# Changing an antibody Fv against a DUF4352 protein

The starting design was an antibody Fv whose heavy chain (HC) and light chain (LC) were modelled against a DUF4352 domain-containing protein from Candidatus Pacearchaeota. All structures and outcomes were computed, with each effect judged by comparing predicted interfaces, and none was measured.

Target: MVEEGVTKFGKNIKLVCDDVNFEASYSAGTISIANTGNVPIFRVSLQMTTGGNYQTKDITEFSGGSSWPTNGLNQGGTFSGTIDVGSAEKIIVSPILIGTSAKGKKTFICGGQYGQELAV

Starting design: VH: QVHLVQSGAEVKKPGASVKVSCKASGYIFTVYLIHWVRQAPGQRLEWMGWITHKKGQTRYSQKFQDRVTITRDTSASTAYMELSSLRSEDTAVYYCALNWVDDNDELKWIWGQGTMVTVSS VL: DIVMTQSPDSLAVSLGERATINCKSSQNLLNSIEKINKLAWYQQKPGQPPKLLFYWASKRASGVPDRFSGSGSGTDFTLTISSLQAEDVAVYYCHQDFTERPTFGGGTKVEIK

In silico complex, binder last:
Amino acid sequence: MVEEGVTKFGKNIKLVCDDVNFEASYSAGTISIANTGNVPIFRVSLQMTTGGNYQTKDITEFSGGSSWPTNGLNQGGTFSGTIDVGSAEKIIVSPILIGTSAKGKKTFICGGQYGQELAV
Amino acid sequence: QVHLVQSGAEVKKPGASVKVSCKASGYIFTVYLIHWVRQAPGQRLEWMGWITHKKGQTRYSQKFQDRVTITRDTSASTAYMELSSLRSEDTAVYYCALNWVDDNDELKWIWGQGTMVTVSS
Amino acid sequence: DIVMTQSPDSLAVSLGERATINCKSSQNLLNSIEKINKLAWYQQKPGQPPKLLFYWASKRASGVPDRFSGSGSGTDFTLTISSLQAEDVAVYYCHQDFTERPTFGGGTKVEIK
Repeated sequence: MVEEGVTKFGKNIKLVCDDVNFEASYSAGTISIANTGNVPIFRVSLQMTTGGNYQTKDITEFSGGSSWPTNGLNQGGTFSGTIDVGSAEKIIVSPILIGTSAKGKKTFICGGQYGQELAV
Repeated sequence: QVHLVQSGAEVKKPGASVKVSCKASGYIFTVYLIHWVRQAPGQRLEWMGWITHKKGQTRYSQKFQDRVTITRDTSASTAYMELSSLRSEDTAVYYCALNWVDDNDELKWIWGQGTMVTVSS
Repeated sequence: DIVMTQSPDSLAVSLGERATINCKSSQNLLNSIEKINKLAWYQQKPGQPPKLLFYWASKRASGVPDRFSGSGSGTDFTLTISSLQAEDVAVYYCHQDFTERPTFGGGTKVEIK
């Protein structure tokens, strides 16, 4: 059994994370995201941290995030939406990419160093 | 190294209130939770609520939300849990605990020694 | 609230033998985005506060002996002690923090047969 690879732009999708550039901010209940690079951002995940508790959701799981562009936030695109982060005191915003595998389209989260930490 | 020291044992009558303190020594360089958890003799651990370090936001167990109040005094590095309208079934050991994820993405829990609260007529 | 059900309630095991503790949750504890099961295991000895053994189902906490292992996903989880030692006599609890209102299982008392 061979594990399926996910590719984008002819390379392993994990390597595409190095090419993603974005700016994010959170203020007064509103998240703002700008794609400052040339890689489309299919979606973003929000990791909402309350002490030792992590609550991670896709941006489209929030009512204010439902207007995220269906095919992703393209180069130069911006998004703004009201996001209720509950009791969180820290947010990490991570890009979600979409690529191709042998079984069709598959998403990949650019986590760790590729995420942007926002104070709440 | 973070350590928690709780206030001493209490004996209360039904209908009274009890306020248990939890003093921390040491420092945590990130956001953290302060939990209160109780355990009646021979019973399971029972989560009561938490308070966030930075903003002091609270969440309470549905069972206790009408009777429990959790507060903190950041200048004294001390958290408090107050339980009102005490009943005999509130006889338990009450624990405070700190909870966070450290710089190595490791989950941390540090527990106080527990405070015995006895409710008897 | 999420109900956590442990089995068995008590378990007697000979020294050096395997002990297996099961925990079932009333709902799926897997966060599909993080790929993390929000389940922890605690050990509690008489007169002591709980001690964290495993978190996120299978991640070992610091200082936990290799004879302990955590496994499972979704709603079914297992704590295993491969070769029971005398110091492992304790009550073991599973615990979920999938929601903002964490809950504990009923506990499994492990004794030497």

Numbering runs sequentially along each chain, and residues without HC or LC belong to the target. The HC loops gathered around the Gly51–Gly52 turn and nearby Glu89, while LC CDR1 lay along the strand carrying Tyr54 and Thr56.

## Step 1: HC Leu33Phe

HC Leu33, in CDR1, rested against Thr50 and Gly51. The calculation strongly disfavored phenylalanine here. No reliable binding arrangement emerged, suggesting that a rigid ring was too bulky so near the target's backbone.

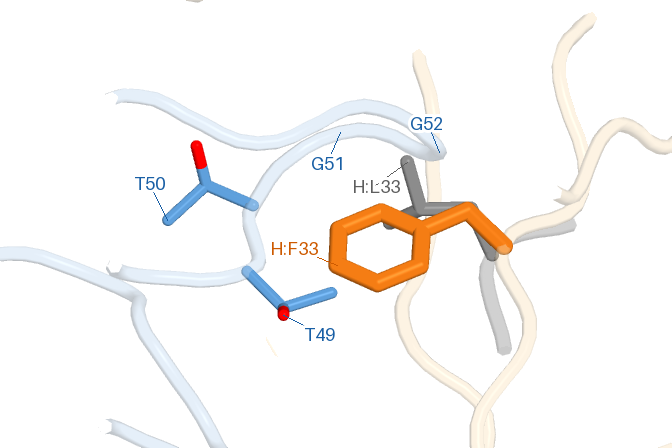
HC Leu33Phe near Thr50 and Gly51, with the old side chain gray, the new one orange and target residues blue. These views use one predicted model apiece and draw its polar contacts as dashes; only those that persist from model to model count as bonds in the text.

## Step 2: HC Gly56Phe and LC Glu34Tyr

HC Gly56 grazed Glu89, while LC Glu34 contacted Tyr54 and hydrogen-bonded to Thr56. The pair was disfavored. The complex became uncertain, and either added ring could have crowded the interface.

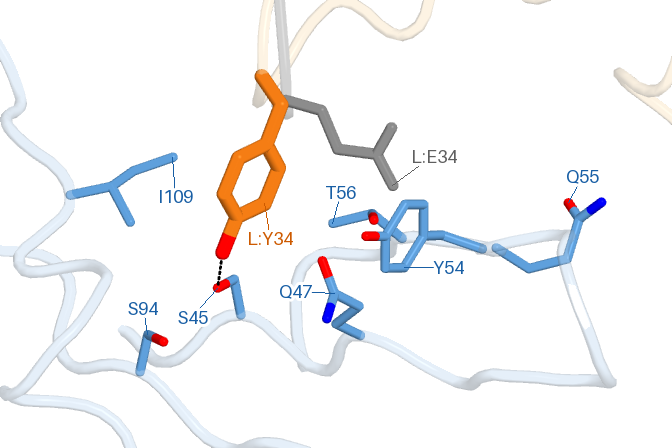
LC Glu34Tyr near Tyr54 and Thr56.

## Step 3: HC Trp50Tyr and HC Leu107Phe

HC Trp50 covered Thr50 and Ser87, and HC Leu107 met Gly52. Together these changes were heavily disfavored, leaving no dependable placement. Both may have altered the fit around the turn, but their effects could not be separated.

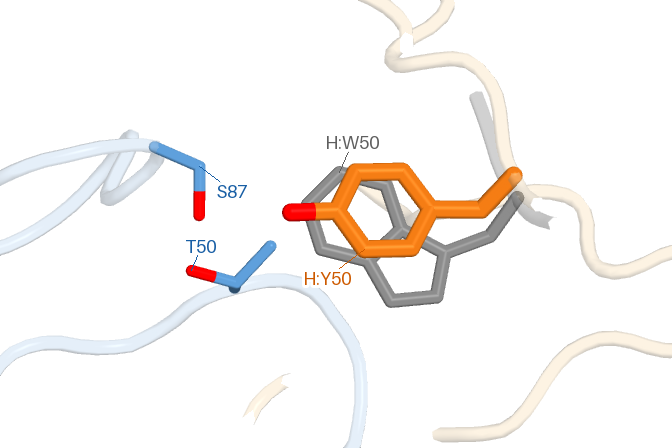
HC Trp50Tyr beside Thr50 and Ser87.

## Step 4: HC Asn99Gly and LC Ile33Leu

HC Asn99, in CDR3, hydrogen-bonded to the Gly52 backbone, and LC Ile33 touched Thr56, Lys57, Asp58 and Ile109. The calculation went sharply against the combination, and the Fv's position was unresolved. Losing the asparagine amide was a plausible cause, though the LC change may have contributed.

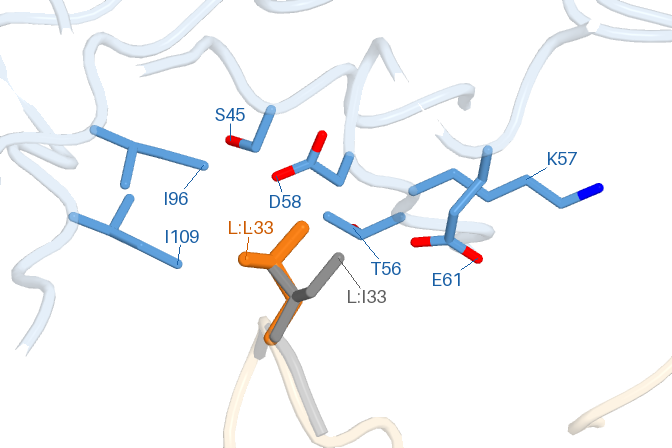
LC Ile33Leu near Thr56, Lys57, Asp58 and Ile109.

## Step 5: HC Leu33Phe and HC Thr52Pro

Phenylalanine again replaced HC Leu33 beside Thr50 and Gly51, while proline replaced HC Thr52, which hydrogen-bonded to Glu89. This variant was strongly disfavored and had no convincing orientation. Proline cannot donate that bond, but the phenylalanine alone had already produced such a result.

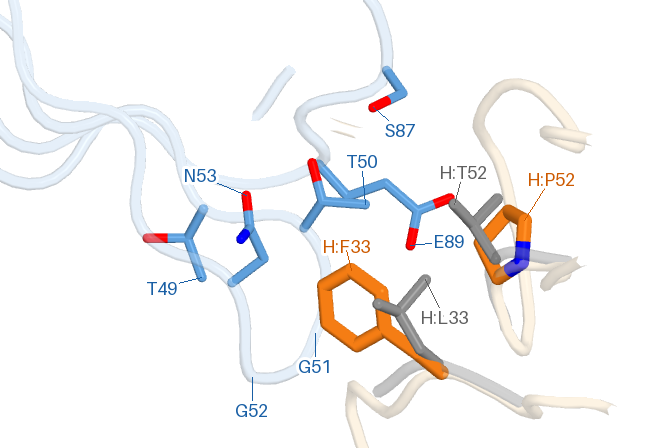
HC Leu33Phe and HC Thr52Pro near Thr50, Gly51 and Glu89.

## Step 6: HC Tyr32Leu

HC Tyr32 only brushed Gly51. Leucine was disfavored by a wide margin, with no trustworthy complex. So slight a contact did not explain this; the tyrosine may have supported its own loop.

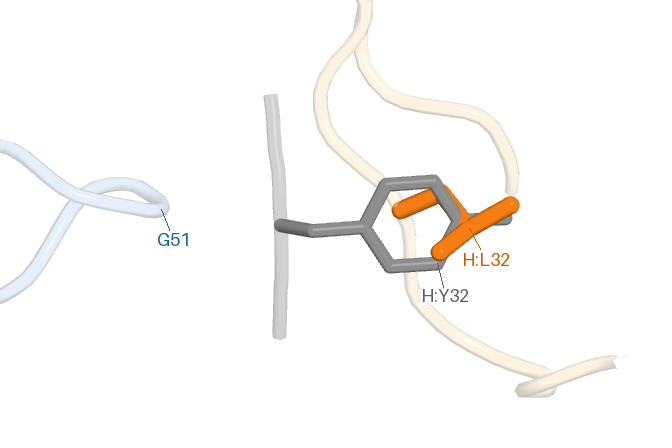
HC Tyr32Leu near Gly51.

## Step 7: HC Arg59Leu

HC Arg59, in CDR2, lay at the fringe of the interface by Gly86 and Ser87. The calculation heavily disfavored leucine and left the docking uncertain. The arginine's sparse contacts offered no clear reason.

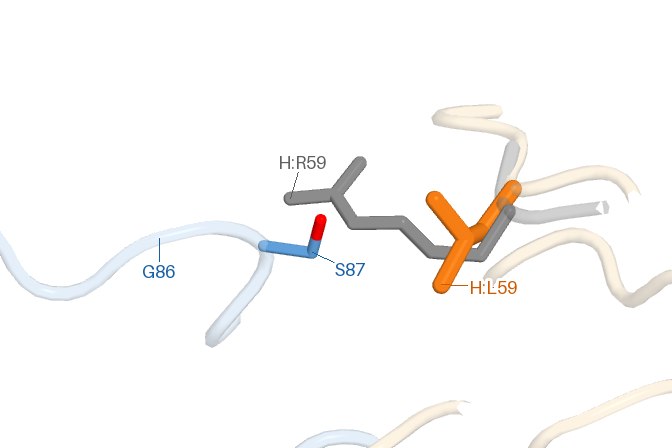
HC Arg59Leu near Gly86 and Ser87.

## Step 8: HC Arg59Pro

The same arginine, lightly touching Gly86 and Ser87, became proline. This too was strongly disfavored, without a settled arrangement. Proline restricts the backbone, but the leucine result suggested that losing arginine was itself costly.

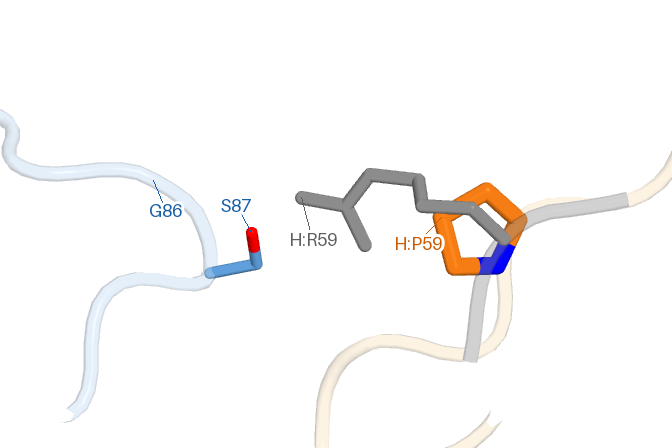
HC Arg59Pro near Gly86 and Ser87.

## Step 9: HC Tyr32Glu and HC Leu33Phe

These neighbors faced the turn, HC Tyr32 skimming Gly51 and HC Leu33 meeting Thr50 and Gly51. Changing both was sharply disfavored, and no credible complex formed. With phenylalanine present, little could be learned about the glutamate.

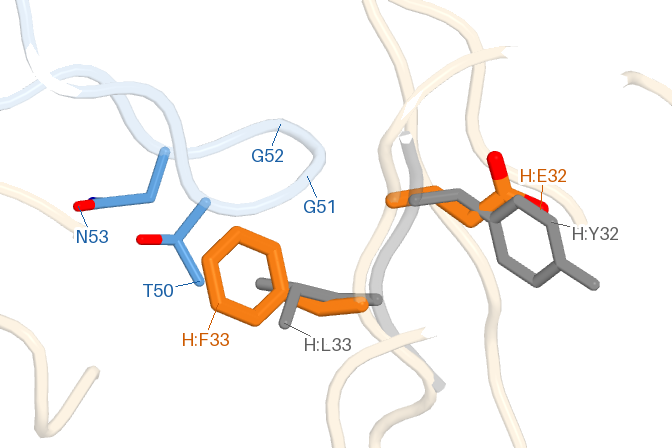
HC Tyr32Glu and HC Leu33Phe near Thr50 and Gly51.

## Step 10: HC Val101Leu

HC Val101, in CDR3, lay against Gly52 and Tyr54. The calculation favored leucine, making this the best design so far.

Leucine kept both partners, and its longer nonpolar side chain probably fitted the tyrosine ring better. Elsewhere, LC Lys38 gained a hydrogen bond to Asn53 and LC Asp97 came against that residue, while LC Ile33 lost contact with Ile109.

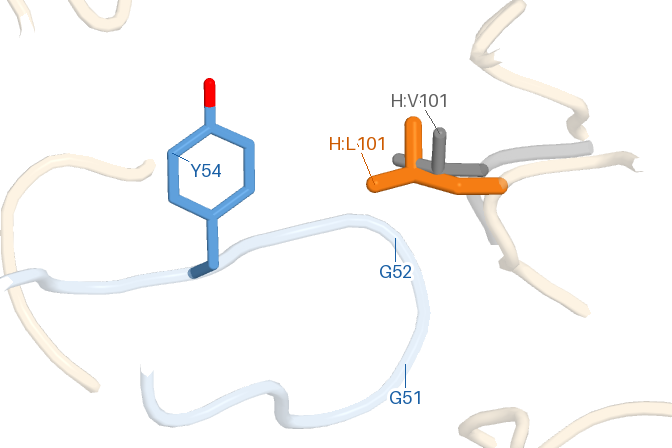
HC Val101Leu beside Gly52 and Tyr54.

## Step 11: LC Lys38Val

LC Lys38, in CDR1, now hydrogen-bonded to Asn53 and the Tyr54 backbone. Against the new best design, valine was strongly disfavored. The placement became unreliable, perhaps because so short a side chain could not reach this strand.

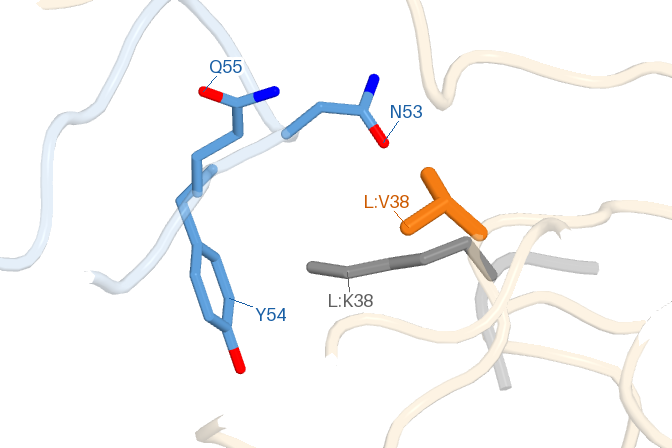
LC Lys38Val near Asn53 and Tyr54.

## Step 12: HC Asn99Phe

HC Asn99 held the Gly52 backbone through both its own backbone and its side chain. Phenylalanine was heavily disfavored and yielded no clear binding geometry. Like glycine earlier, it lacked the amide, which pointed to a need for a compact polar group.

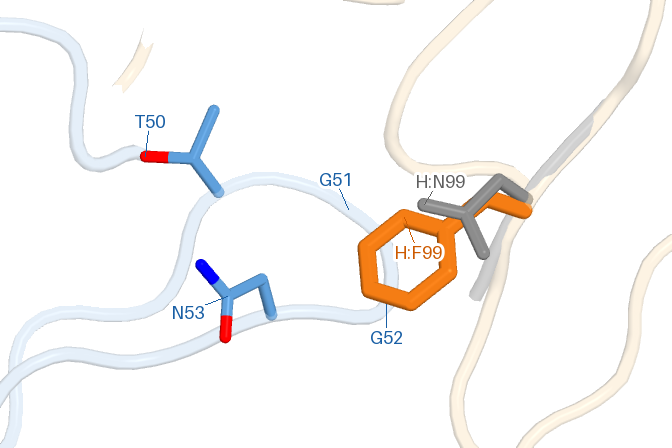
HC Asn99Phe near Gly51 and Gly52.

## Step 13: HC Arg59Gly

At this stage HC Arg59 just reached Ser87. Glycine was disfavored by a large margin, leaving the complex ill-defined. Such different replacements faring alike suggested a role for arginine's charge or its support of the antibody, which the target contacts did not reveal.

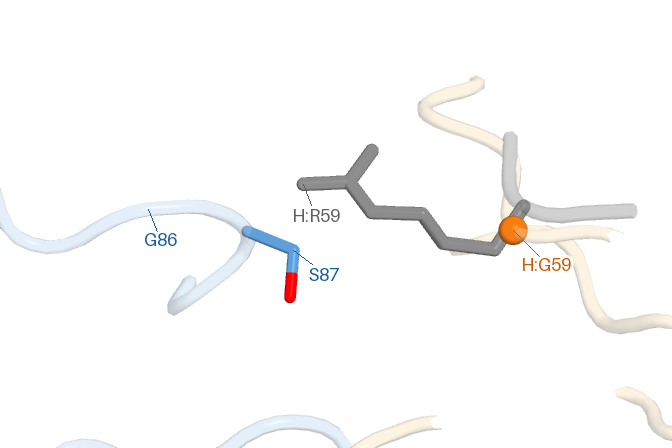
HC Arg59Gly near Gly86 and Ser87.

## Step 14: LC Glu34Asp

LC Glu34 touched Tyr54 and Thr56 and hydrogen-bonded to the latter. Aspartate was favored by the calculation and joined HC Leu101 in the best design so far.

The shorter acid kept the Thr56 contact and bond but let go of Tyr54. LC Asn31 regained a hydrogen bond to the Thr56 backbone, while LC Lys38 lost its bond to Asn53. The shorter reach may have let the loop settle better along the strand.

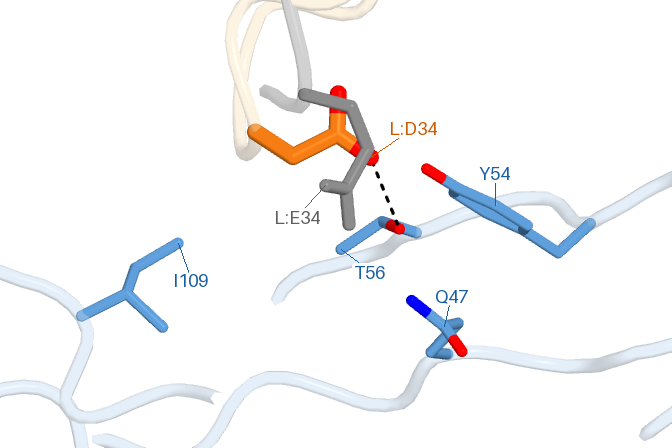
LC Glu34Asp near Tyr54 and Thr56.

## Step 15: HC Leu33Ile and LC Asp97Glu

HC Leu33 sat against Thr50 and Gly51, while LC Asp97, in CDR3, contacted Asn53 and bonded to it through the backbone. The calculation was essentially indifferent, and neither change was kept.

Both new residues preserved those contacts, although HC Asn99 lost its packing against Gly52. Isoleucine matches leucine's size, and a backbone bond need not depend on side-chain length, which probably explained the tolerance.

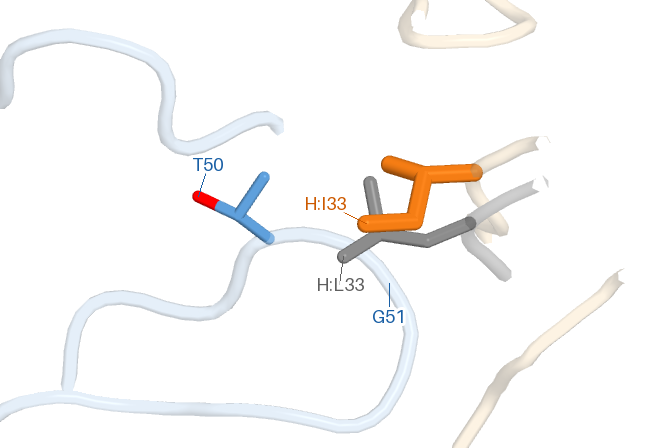
HC Leu33Ile beside Thr50 and Gly51.

## Step 16: HC Val31Ile and LC Lys38His

HC Val31 now only skimmed Thr49, Gly51 and Lys90, and LC Lys38 hydrogen-bonded to the Tyr54 backbone. The calculation favored the pair, and both changes were kept.

Isoleucine packed against Thr49 and Glu89, while histidine traded the hydrogen bond for packing on Tyr54. Closer surface contact may have helped at either site, but neither change was tested alone.

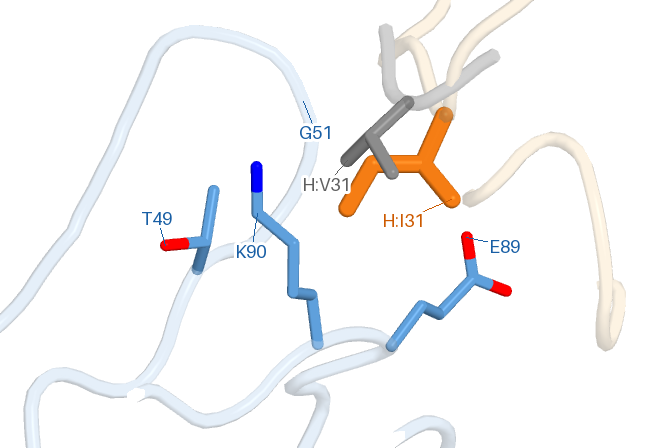
HC Val31Ile near Thr49, Gly51, Glu89 and Lys90.

## The final design

The best design overall carried HC Val31Ile, HC Val101Leu, LC Glu34Asp and LC Lys38His. The calculation strongly favored it over the start, and its interface was predicted with confidence.

Final design: VH: QVHLVQSGAEVKKPGASVKVSCKASGYIFTIYLIHWVRQAPGQRLEWMGWITHKKGQTRYSQKFQDRVTITRDTSASTAYMELSSLRSEDTAVYYCALNWLDDNDELKWIWGQGTMVTVSS VL: DIVMTQSPDSLAVSLGERATINCKSSQNLLNSIDKINHLAWYQQKPGQPPKLLFYWASKRASGVPDRFSGSGSGTDFTLTISSLQAEDVAVYYCHQDFTERPTFGGGTKVEIK

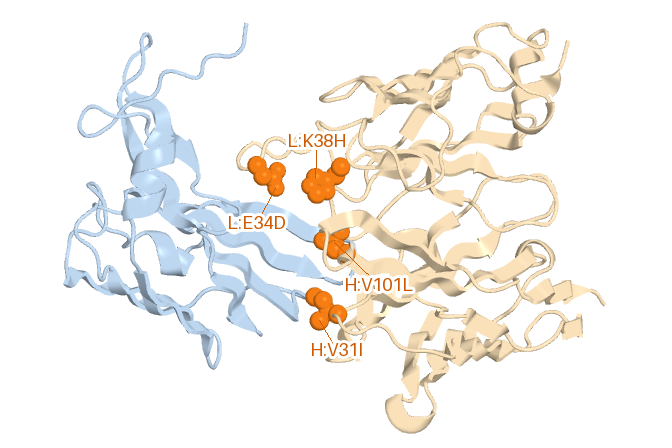
The whole final complex, with the target pale blue, the binder pale orange and changed side chains as orange spheres.

## What the predictions favored for this target

At the turn, the predictions favored close-fitting side chains: HC Asn99 for hydrogen bonds to the Gly52 backbone, and leucine or, apparently, isoleucine at HC 33 against Thr50. HC Trp50 and HC Leu107 completed that surface. Glu89 took hydrogen bonds from HC Thr52 and the backbones of HC Lys54 and HC Lys55, with HC Ile31 packed alongside.

Along the strand, Tyr54 was met by nonpolar and ring surfaces from HC Leu101, LC Ile36, LC His38 and LC Trp56. Thr56 suited short polar partners, LC Asp34 and LC Asn31.

The predictions argued against phenylalanine at HC 33 or HC 99, valine at LC 38, and replacing HC Tyr32 or HC Arg59 despite their faint contacts. The favored designs came from modest adjustments of length and shape at positions already facing the target.